Side-chain replacements in a minibinder against an SMI1/KNR4 family protein

The starting design is a helical minibinder of 72 residues, modelled with its second helix lying across an SMI1/KNR4 family protein from Clostridium saccharobutylicum and its third helix beside the target's C-terminal end. All structures and binding outcomes described here are computed, and none has been measured.

Target sequence: MHKKDIEKFINENEEDAFFTGGIDYIKINDIEKQLCINFPESYKWFLGKYGFGGIFGVEILGCGKGGVPSVIRETERYRKLGLPLDYVVISSSDEWVYCLDLKNGDKHDCKIISWDRNIGFRKIEAESFFQFILEEFKDGKDSWD

Starting binder sequence: SLSDRLFAKELEELVEKHKQAMKEVKEAGGEKEKINIKQIVFLFKVDRRKLLFKYGRKEDAKKLPALLKEIN

Structure prediction before any mutation:
């Protein structure tokens, strides 16, 4: 999966998309410092290009133009519920959250896992951030309209 | 069935929640009104998708246009 595949999918379905718009590297760095982590380049690309939002009812947390960034709000909330400090909450289902797994990633990318407040680590959902969001967006489209 | 009644109840509550949020955004108005309206529509789509998933109701996805009219 490549960022151009994400851009193509979003552009082809623009009427069903909502994104707050990209943020600069200074704001990205501030988020990293507040969470005491380093994002992979794949997620930084999403923040810089789109900020926060999604398509077809699939939401990817990030940073809007005002208030507390959604990725900070949800990650810190789940840390109080036992989320490991190396996980970052980026999306959710009805019962669990999807996280960047920074412990087992590198500077370019990381796996996406699911985590439940009652049982903890659930499973690996995707091998990369781009794979995850494209598959989620496509699933949203397939179950839509 | 019980599942059908629970889904219908939760969907009704979701529609009313977003309808109230939409009313508040429109009453507040301002330069951000258009973006705030778009955000409420997006959040309704997110919450509805989760609800459809919870109850195994993928077939009900086609009802979205009618529900969007209700929250506007």
């Amino acid at each position: 999966m490549h960022k151009k595949d994400i851009e193509k999918f979003i552009n082809e379905n623009e009427e069903d998309a909502f994104f707050t718009g990209g943020i600069d590297y200074i704001k990205i760095n501030d988020i990293e410092k507040q969470l005491c982590i380093n994002f992979p380049e794949s997620y930084k690309w999403f923040l810089g290009k789109y900020g926060f939002g999604g398509i077809f009812g699939v939401e990817i947390l990030g940073c809007g133009k005002g208030g507390v960034p959604s990725v900070i709000r949800e990650t810190e909330r789940y840390r109080k519920l036992g989320l490991p400090l190396d996980y970052v909450v980026i999306s959710s289902s009805d019962e669990w959250v999807y996280c960047l797994d920074l412990k087992n990633g590198d500077k370019h990318d990381c796996k996406i896992i699911s985590w439940d407040r009652n049982i903890g680590f659930r499973k690996i959902e995707a091998e990369s951030f781009f794979q995850f969001i494209l598959e989620e967006f496509k699933d949203g489209k397939d179950s839509w309209d | 069935s019980l599942s059908d009644r629970l889904f219908a109840k939760e969907l009704e509550e979701l529609v009313e929640k977003h309808k109230q949020a939409m009313k508040e955004v429109k009453e507040a108005g301002g330069e951000k009104e258009k973006i705030n309206i778009k955000q409420i529509v997006f959040l309704f789509k997110v919450d509805r998708r989760k609800l459809l998933f919870k109850y195994g109701r993928k077939e009900d996805a086609k009802k979205l246009p009618a529900l969007l009219k209700e929250i506007n």

Along binder helix 2, Lys38, Gln39 and Phe42 gather around target Phe18. Binder Phe42, Val46 and Arg49 cover a glycine-rich target stretch from Gly53 to Glu59, and Arg49 forms a salt bridge with target Asp139. Binder Lys50 and Lys54 meet the target at Ser92 to Asp94, while binder Lys45, Lys58, Lys62 and Leu64 lie against target Ser143 to Asp145. Each variant is made from, and compared with, the best design so far, called the incumbent.

Provided Lys45Glu is present in helix 2, the binder's hold on the target is predicted to tighten. Both side chains rest against target Trp144, so the local contacts do not explain the benefit of reversing the charge. Elsewhere, binder Lys50 gains packing against target Ser92, and binder Ala61 against target Ser143. This variant becomes the incumbent.

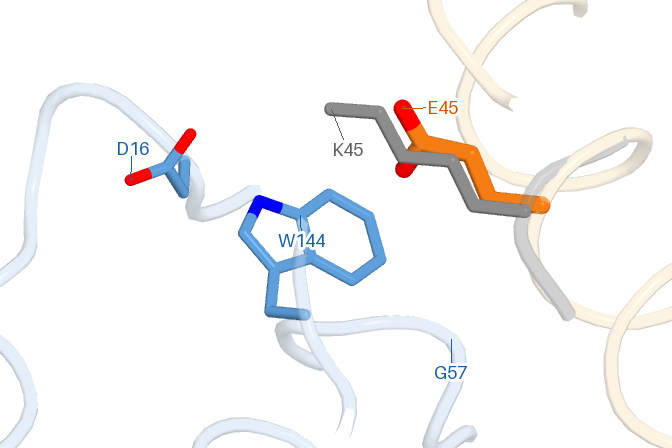
Lys45Glu is shown with the old side chain in gray, the new one in orange, and target Asp16, Gly57 and Trp144 in blue. Dashes in these pictures mark polar contacts in a single prediction; the text counts only contacts that most of the models share.

What Lys58Tyr in helix 3 does is reduce predicted binding. In the incumbent, the lysine pairs with target Asp139 and leans on target Ser143. Tyrosine, lacking the positive charge, finds no lasting partner, and binder Ala61 also leaves that serine. These losses plausibly account for the decline, and Lys58 stays.

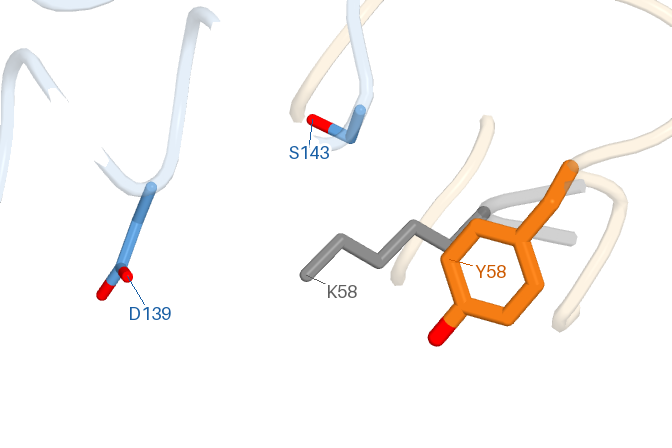
Lys58Tyr is shown with target Asp139 and Ser143.

The binder bearing Arg48Phe in helix 2 is predicted to outperform the incumbent. The arginine has no stable target contact, whereas phenylalanine settles against target Trp144, joined by binder Arg49, Leu52 and Ala61. Enclosing the large indole ring appears to outweigh what is given up: binder Glu45 loses its packing there, and binder Lys58 releases target Asp139 and Ser143. Phe48 is carried forward alongside Glu45.

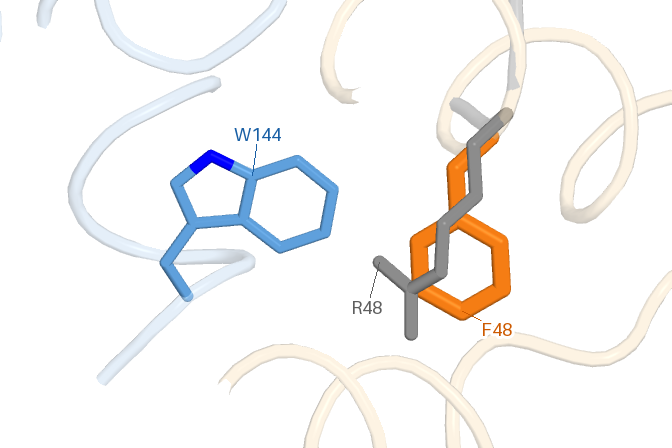
Arg48Phe is shown with target Trp144.

For the Lys32Asn variant, modelled binding persists essentially unchanged. Neither side chain at this helix 2 position engages the target steadily. The salt bridge between binder Arg49 and target Asp139 disappears without evident cost, which suggests that it is dispensable. The replacement is not kept.

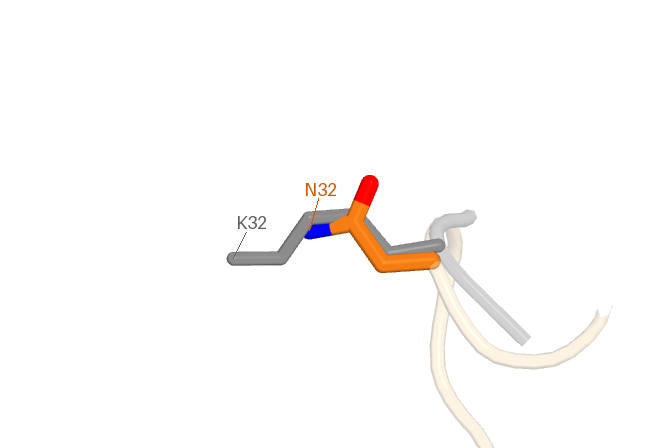
Lys32Asn is shown with no target residue near enough to draw.

Consider Ile35Val, in helix 2. It makes no appreciable difference to predicted binding. Isoleucine lies against target Phe18, while valine, smaller by one carbon, only grazes it. This contact at the edge of the interface seems to contribute little, and the incumbent stands.

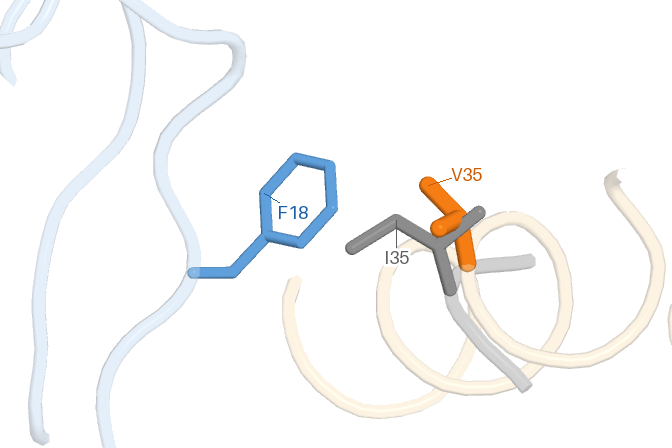
Ile35Val is shown with target Phe18.

If Lys9Arg is introduced in helix 1, computed binding remains about level. The exchange preserves a positive charge at a site where neither residue has a lasting partner on the target. The incumbent keeps its lysine.

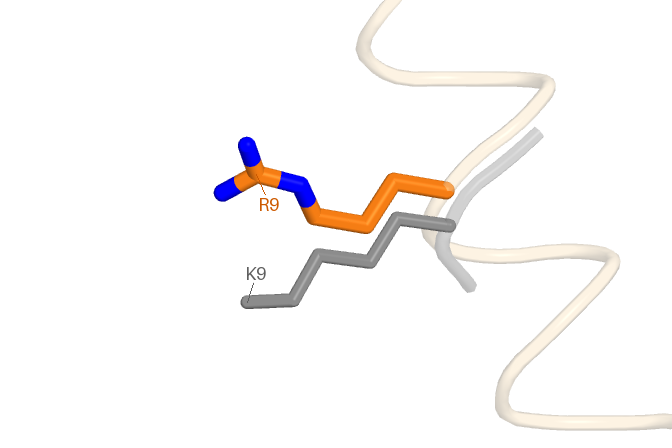
Lys9Arg is shown with no target residue within drawing range.

With Arg49Met present in helix 2, the binder's hold is predicted to loosen greatly. The arginine runs along target Gly57, Val58 and Trp144 and ends in a salt bridge with target Asp139. Methionine is also long and flexible, but lacks the charged, hydrogen-bonding guanidinium group, which may be what this partly polar site requires. The variant cannot be placed reliably on the target, so its contacts are unknown. Arg49 is retained.

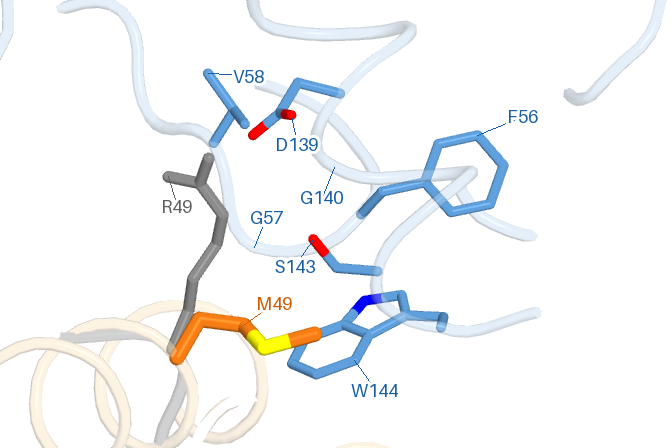
Arg49Met is overlaid on the incumbent's pose, with target Phe56 to Val58, Asp139, Gly140, Ser143 and Trp144.

What Phe42Leu, Lys50Leu and Leu64Met do together is sharply reduce predicted binding. In the incumbent's helix 2, Phe42 spans target Phe18, Gly53, Gly54, Val58 and Glu59, and Lys50 hydrogen bonds to target Ser92 beside Ser93. Leu64, in helix 3, touches target Trp144. No trustworthy arrangement of the new complex emerges. Losing a broad aromatic face or a hydrogen bond donor could each be costly, but the three effects cannot be separated, and all three replacements are discarded.

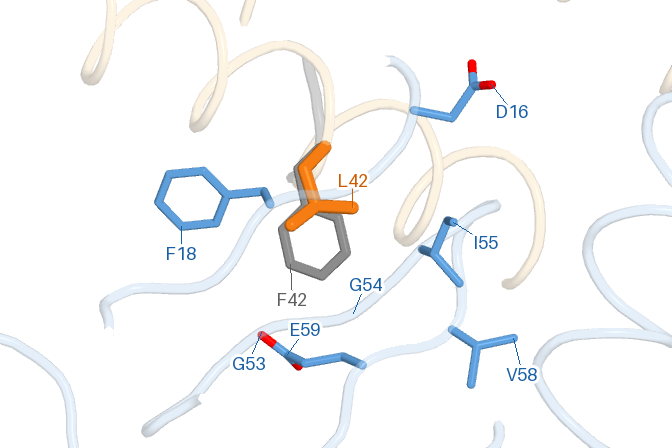
Phe42Leu is overlaid on the incumbent's pose, with target Asp16, Phe18, Gly53 to Ile55, Val58 and Glu59.

The binder bearing Phe42Gln alone is predicted to fall far below the incumbent, and its position on the target is again uncertain. Target Gly53 and Gly54 have no side chains, so a flat ring can approach their backbone while also meeting target Phe18. Glutamine is smaller, polar and flexible, and probably cannot cover the same surface. This single replacement shows that position 42 matters in its own right, and the phenylalanine stays.

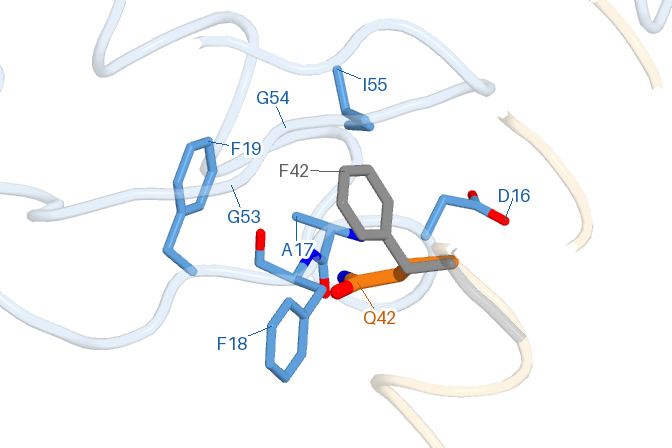
Phe42Gln is overlaid on the incumbent's pose, with target Asp16 to Phe19 and Gly53 to Ile55.

For the variant combining Gln39Arg, Val46Ala and Leu64Phe, modelled binding deteriorates severely. Binder position 39 still meets target Phe18, and position 64 still meets target Trp144. In helix 2, Val46 covers target Gly57 and Glu59, whereas alanine reaches only the glycine. Nearby, binder Arg49 leaves target Gly57, binder Lys50 leaves target Ser93, and binder Leu52 leaves target Trp144. A new salt bridge from Arg49 to target Glu136 does not compensate, nor do contacts from binder Glu45 to target Phe56 and binder Ala61 to target Ser143. Reduced bulk at position 46 may unsettle the helix, although no variant isolates it. The set is rejected.

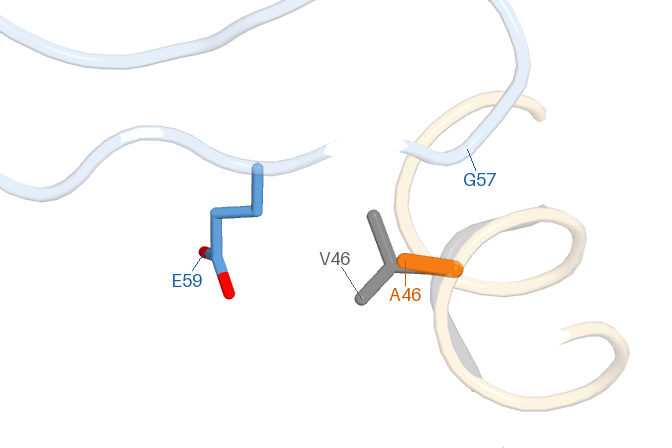
Val46Ala is shown with target Gly57 and Glu59.

Consider Lys9Arg, Glu45Lys and Glu70Gln in combination. They improve predicted binding. Position 9 in helix 1 and position 70 in helix 3 have no sustained target contact before or after. Binder Glu45 by now only brushes target Phe56, Gly57 and Trp144, and the restored lysine is similarly loose against target Asp16, Gly57 and Trp144. Binder Arg49 trades its salt bridge with target Asp139 for a hydrogen bond to target Ser143. Binder Lys38 loses a hydrogen bond to the backbone of target Ala17, and binder Leu52 withdraws from target Trp144.

These contacts offer no clear explanation. A more positive binder may suit this acidic site, but the opposite change at position 45 was favored before Phe48 arrived, so any charge effect would depend on context. None of the three can be credited alone, and all join Phe48 in the new incumbent.

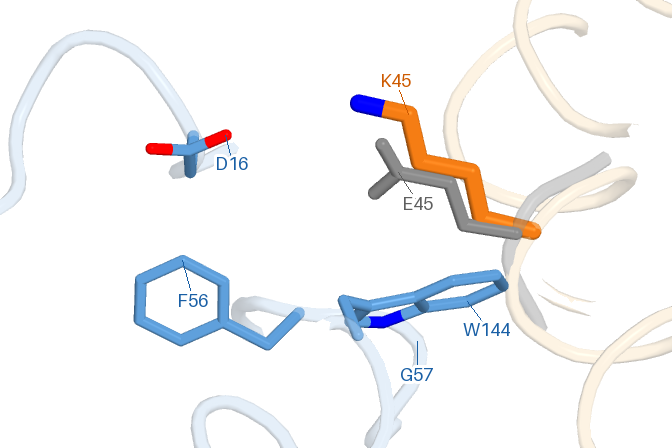
Glu45Lys is shown with target Asp16, Phe56, Gly57 and Trp144.

If Arg49Asn is introduced, much looser binding is expected. Asparagine keeps contact with target Trp144 but gives up target Gly57 and Ser143, including the hydrogen bond. Binder Phe42 also loses target Val58, and binder Lys50 loses target Asp94. Taken with the methionine result, this suggests that the site needs reach as well as a polar tip. The incumbent is unchanged.

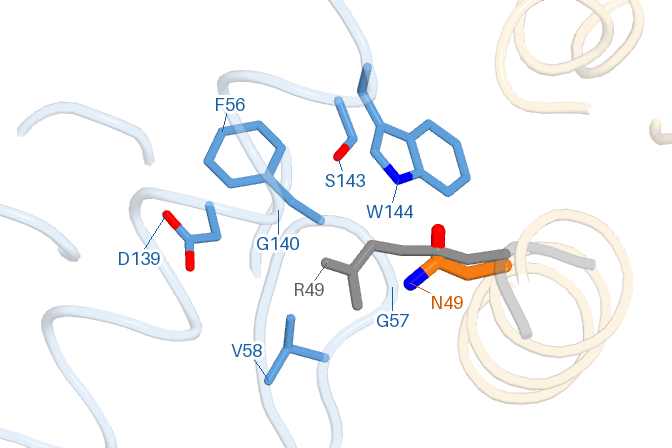
Arg49Asn is shown with target Phe56 to Val58, Asp139, Gly140, Ser143 and Trp144.

Once Phe48Arg is present, the modelled hold on the target weakens greatly. The ring's packing against target Trp144 gives way to a glancing contact with target Asp145, and binder Arg49 loses both the tryptophan and its hydrogen bond to target Ser143. Binder Lys38, Lys45 and Arg49 gain contacts with target Ala17, Trp144 and Val58, respectively, but these evidently fall short. The exchange favors phenylalanine in both directions, and Phe48 remains.

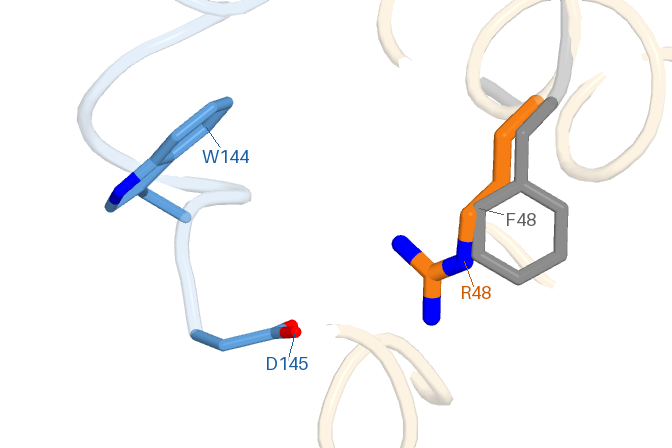
Phe48Arg is shown with target Trp144 and Asp145.

What Arg49Phe does is lower predicted binding drastically, leaving no dependable model of the complex. A rigid phenyl ring cannot hydrogen bond to target Ser143 and may fit poorly along the arginine's path between target Gly57 and Trp144. The aromatic side chain that suits binder position 48 thus does not suit its neighbor, and the replacement is dropped.

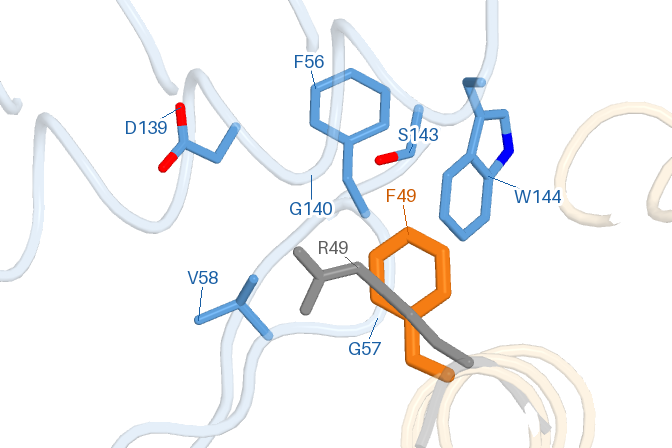
Arg49Phe is overlaid on the incumbent's pose, with target Phe56 to Val58, Asp139, Gly140, Ser143 and Trp144.

The binder bearing Leu43Met, Lys50Arg and Phe53Leu, all in helix 2, is predicted to underperform the incumbent. Methionine sits against target Glu59, which leucine only skims. Arg50 keeps the hydrogen bond to target Ser92 and adds a salt bridge to target Glu59, but loses the lysine's packing along target Ser92 to Asp94. Leu53 lacks the phenylalanine's faint contacts with target Asp94 and Ser143. Binder Arg49 regains target Val58 and Asp139 while losing its hydrogen bond to Ser143, and binder Phe42 leaves target Val58. Poorer coverage of the Ser92 loop may outweigh the new salt bridges, although the cause cannot be assigned to one replacement. None is kept.

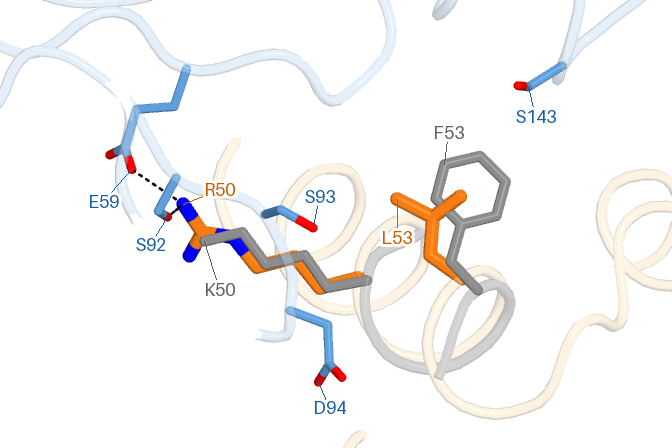
Lys50Arg and Phe53Leu are shown with target Glu59, Ser92 to Asp94 and Ser143.

For Ile35Val, now made in the current incumbent, predicted binding stays about the same. Here both side chains rest against target Phe18, so either branched hydrophobic residue appears adequate. Ile35 is retained.

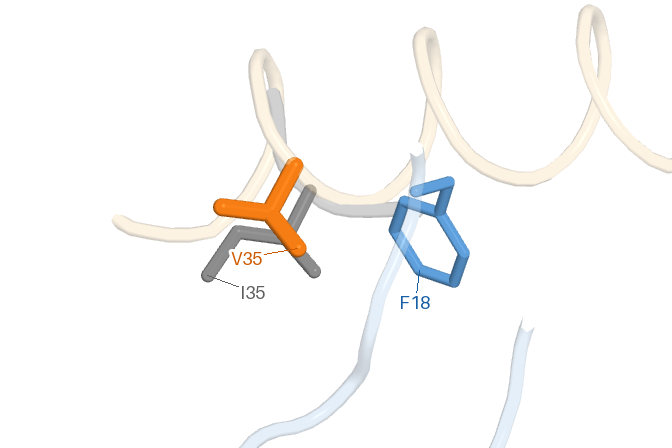
Ile35Val is shown beside target Phe18.

Consider Gln39Glu, in helix 2. It leaves computed binding essentially as it was. Glutamate has nearly the shape of glutamine and keeps the contact with target Phe18, which presumably depends little on the terminal group. The replacement is not adopted.

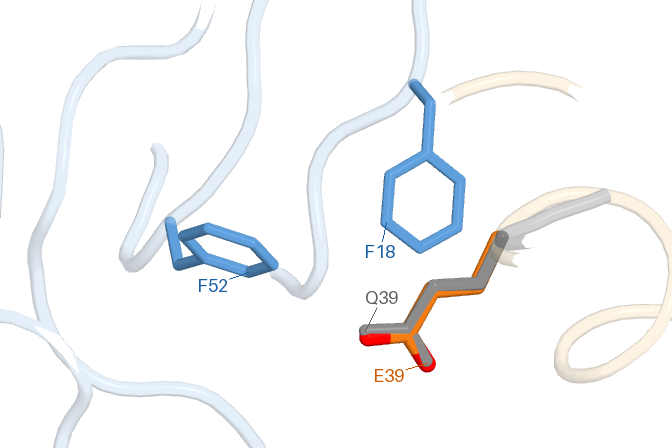
Gln39Glu is shown with target Phe18 and Phe52.

If Ile35His, Ala61Val and Leu64Tyr are introduced together, binding is expected to hold roughly steady. Histidine keeps contact with target Phe18 and adds target Thr20, while both larger helix 3 residues stay against target Trp144. Binder Lys45 gains that tryptophan and binder Phe53 gains target Ser143, but binder Phe42 loses target Val58. The added contacts bring no net benefit, and the incumbent stands.

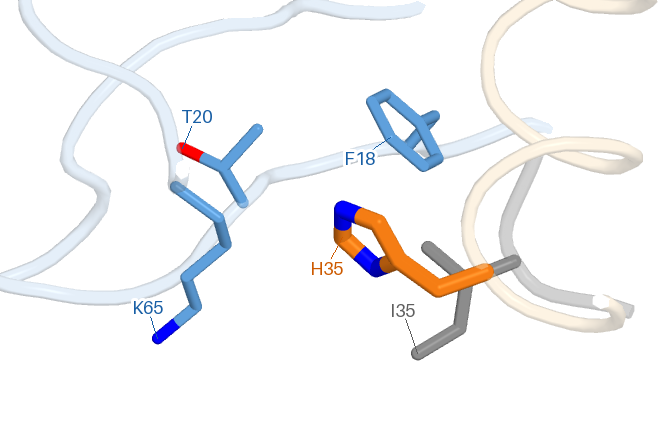
Ile35His is shown with target Phe18, Thr20 and Lys65.

The best design overall carries Lys9Arg, Arg48Phe and Glu70Gln, with position 45 returned to its original lysine. It is predicted to bind far better than the starting design, and its interface is modelled with confidence.

Final binder sequence: SLSDRLFARELEELVEKHKQAMKEVKEAGGEKEKINIKQIVFLFKVDFRKLLFKYGRKEDAKKLPALLKQIN

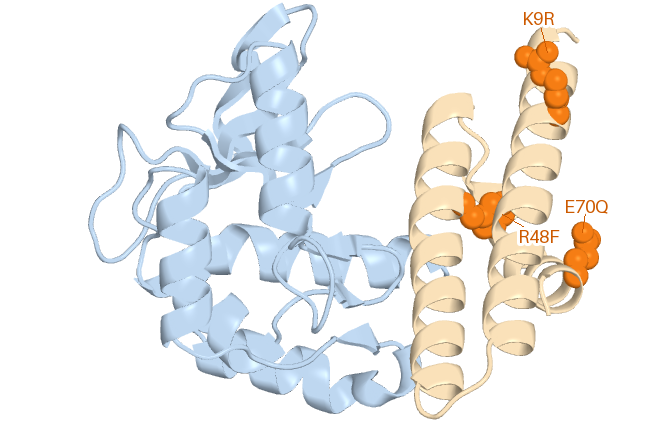
The final complex is shown with the target in pale blue, the binder in pale orange, and side chains that differ from the start as orange spheres.

The predictions favor a binder whose second helix covers both target Phe18 and target Trp144, along with the glycine-rich stretch between them. Three binder positions have the clearest support from single replacements. Position 42 favors phenylalanine, over target Phe18, Gly53 and Gly54. Position 48 favors phenylalanine against target Trp144, which binder Ala61 and Leu64 also flank. Position 49 favors arginine, long enough to lie along target Gly57 and Trp144 and able to bond with either Asp139 or Ser143. Evidence from combined replacements, which is less certain, supports keeping a branched hydrophobic valine at 46 and a lysine at 50 against the target's Ser92 loop.

The predictions argue against glutamine at binder position 42, arginine at 48, and methionine, asparagine or phenylalanine at 49, and against tyrosine at 58 while the lysine there pairs with target Asp139. Positions 9, 32, 35 and 39 tolerate the single replacements tried, and position 45 shows no consistent charge preference. New salt bridges are no assurance of better predicted binding when existing packing is lost along with them.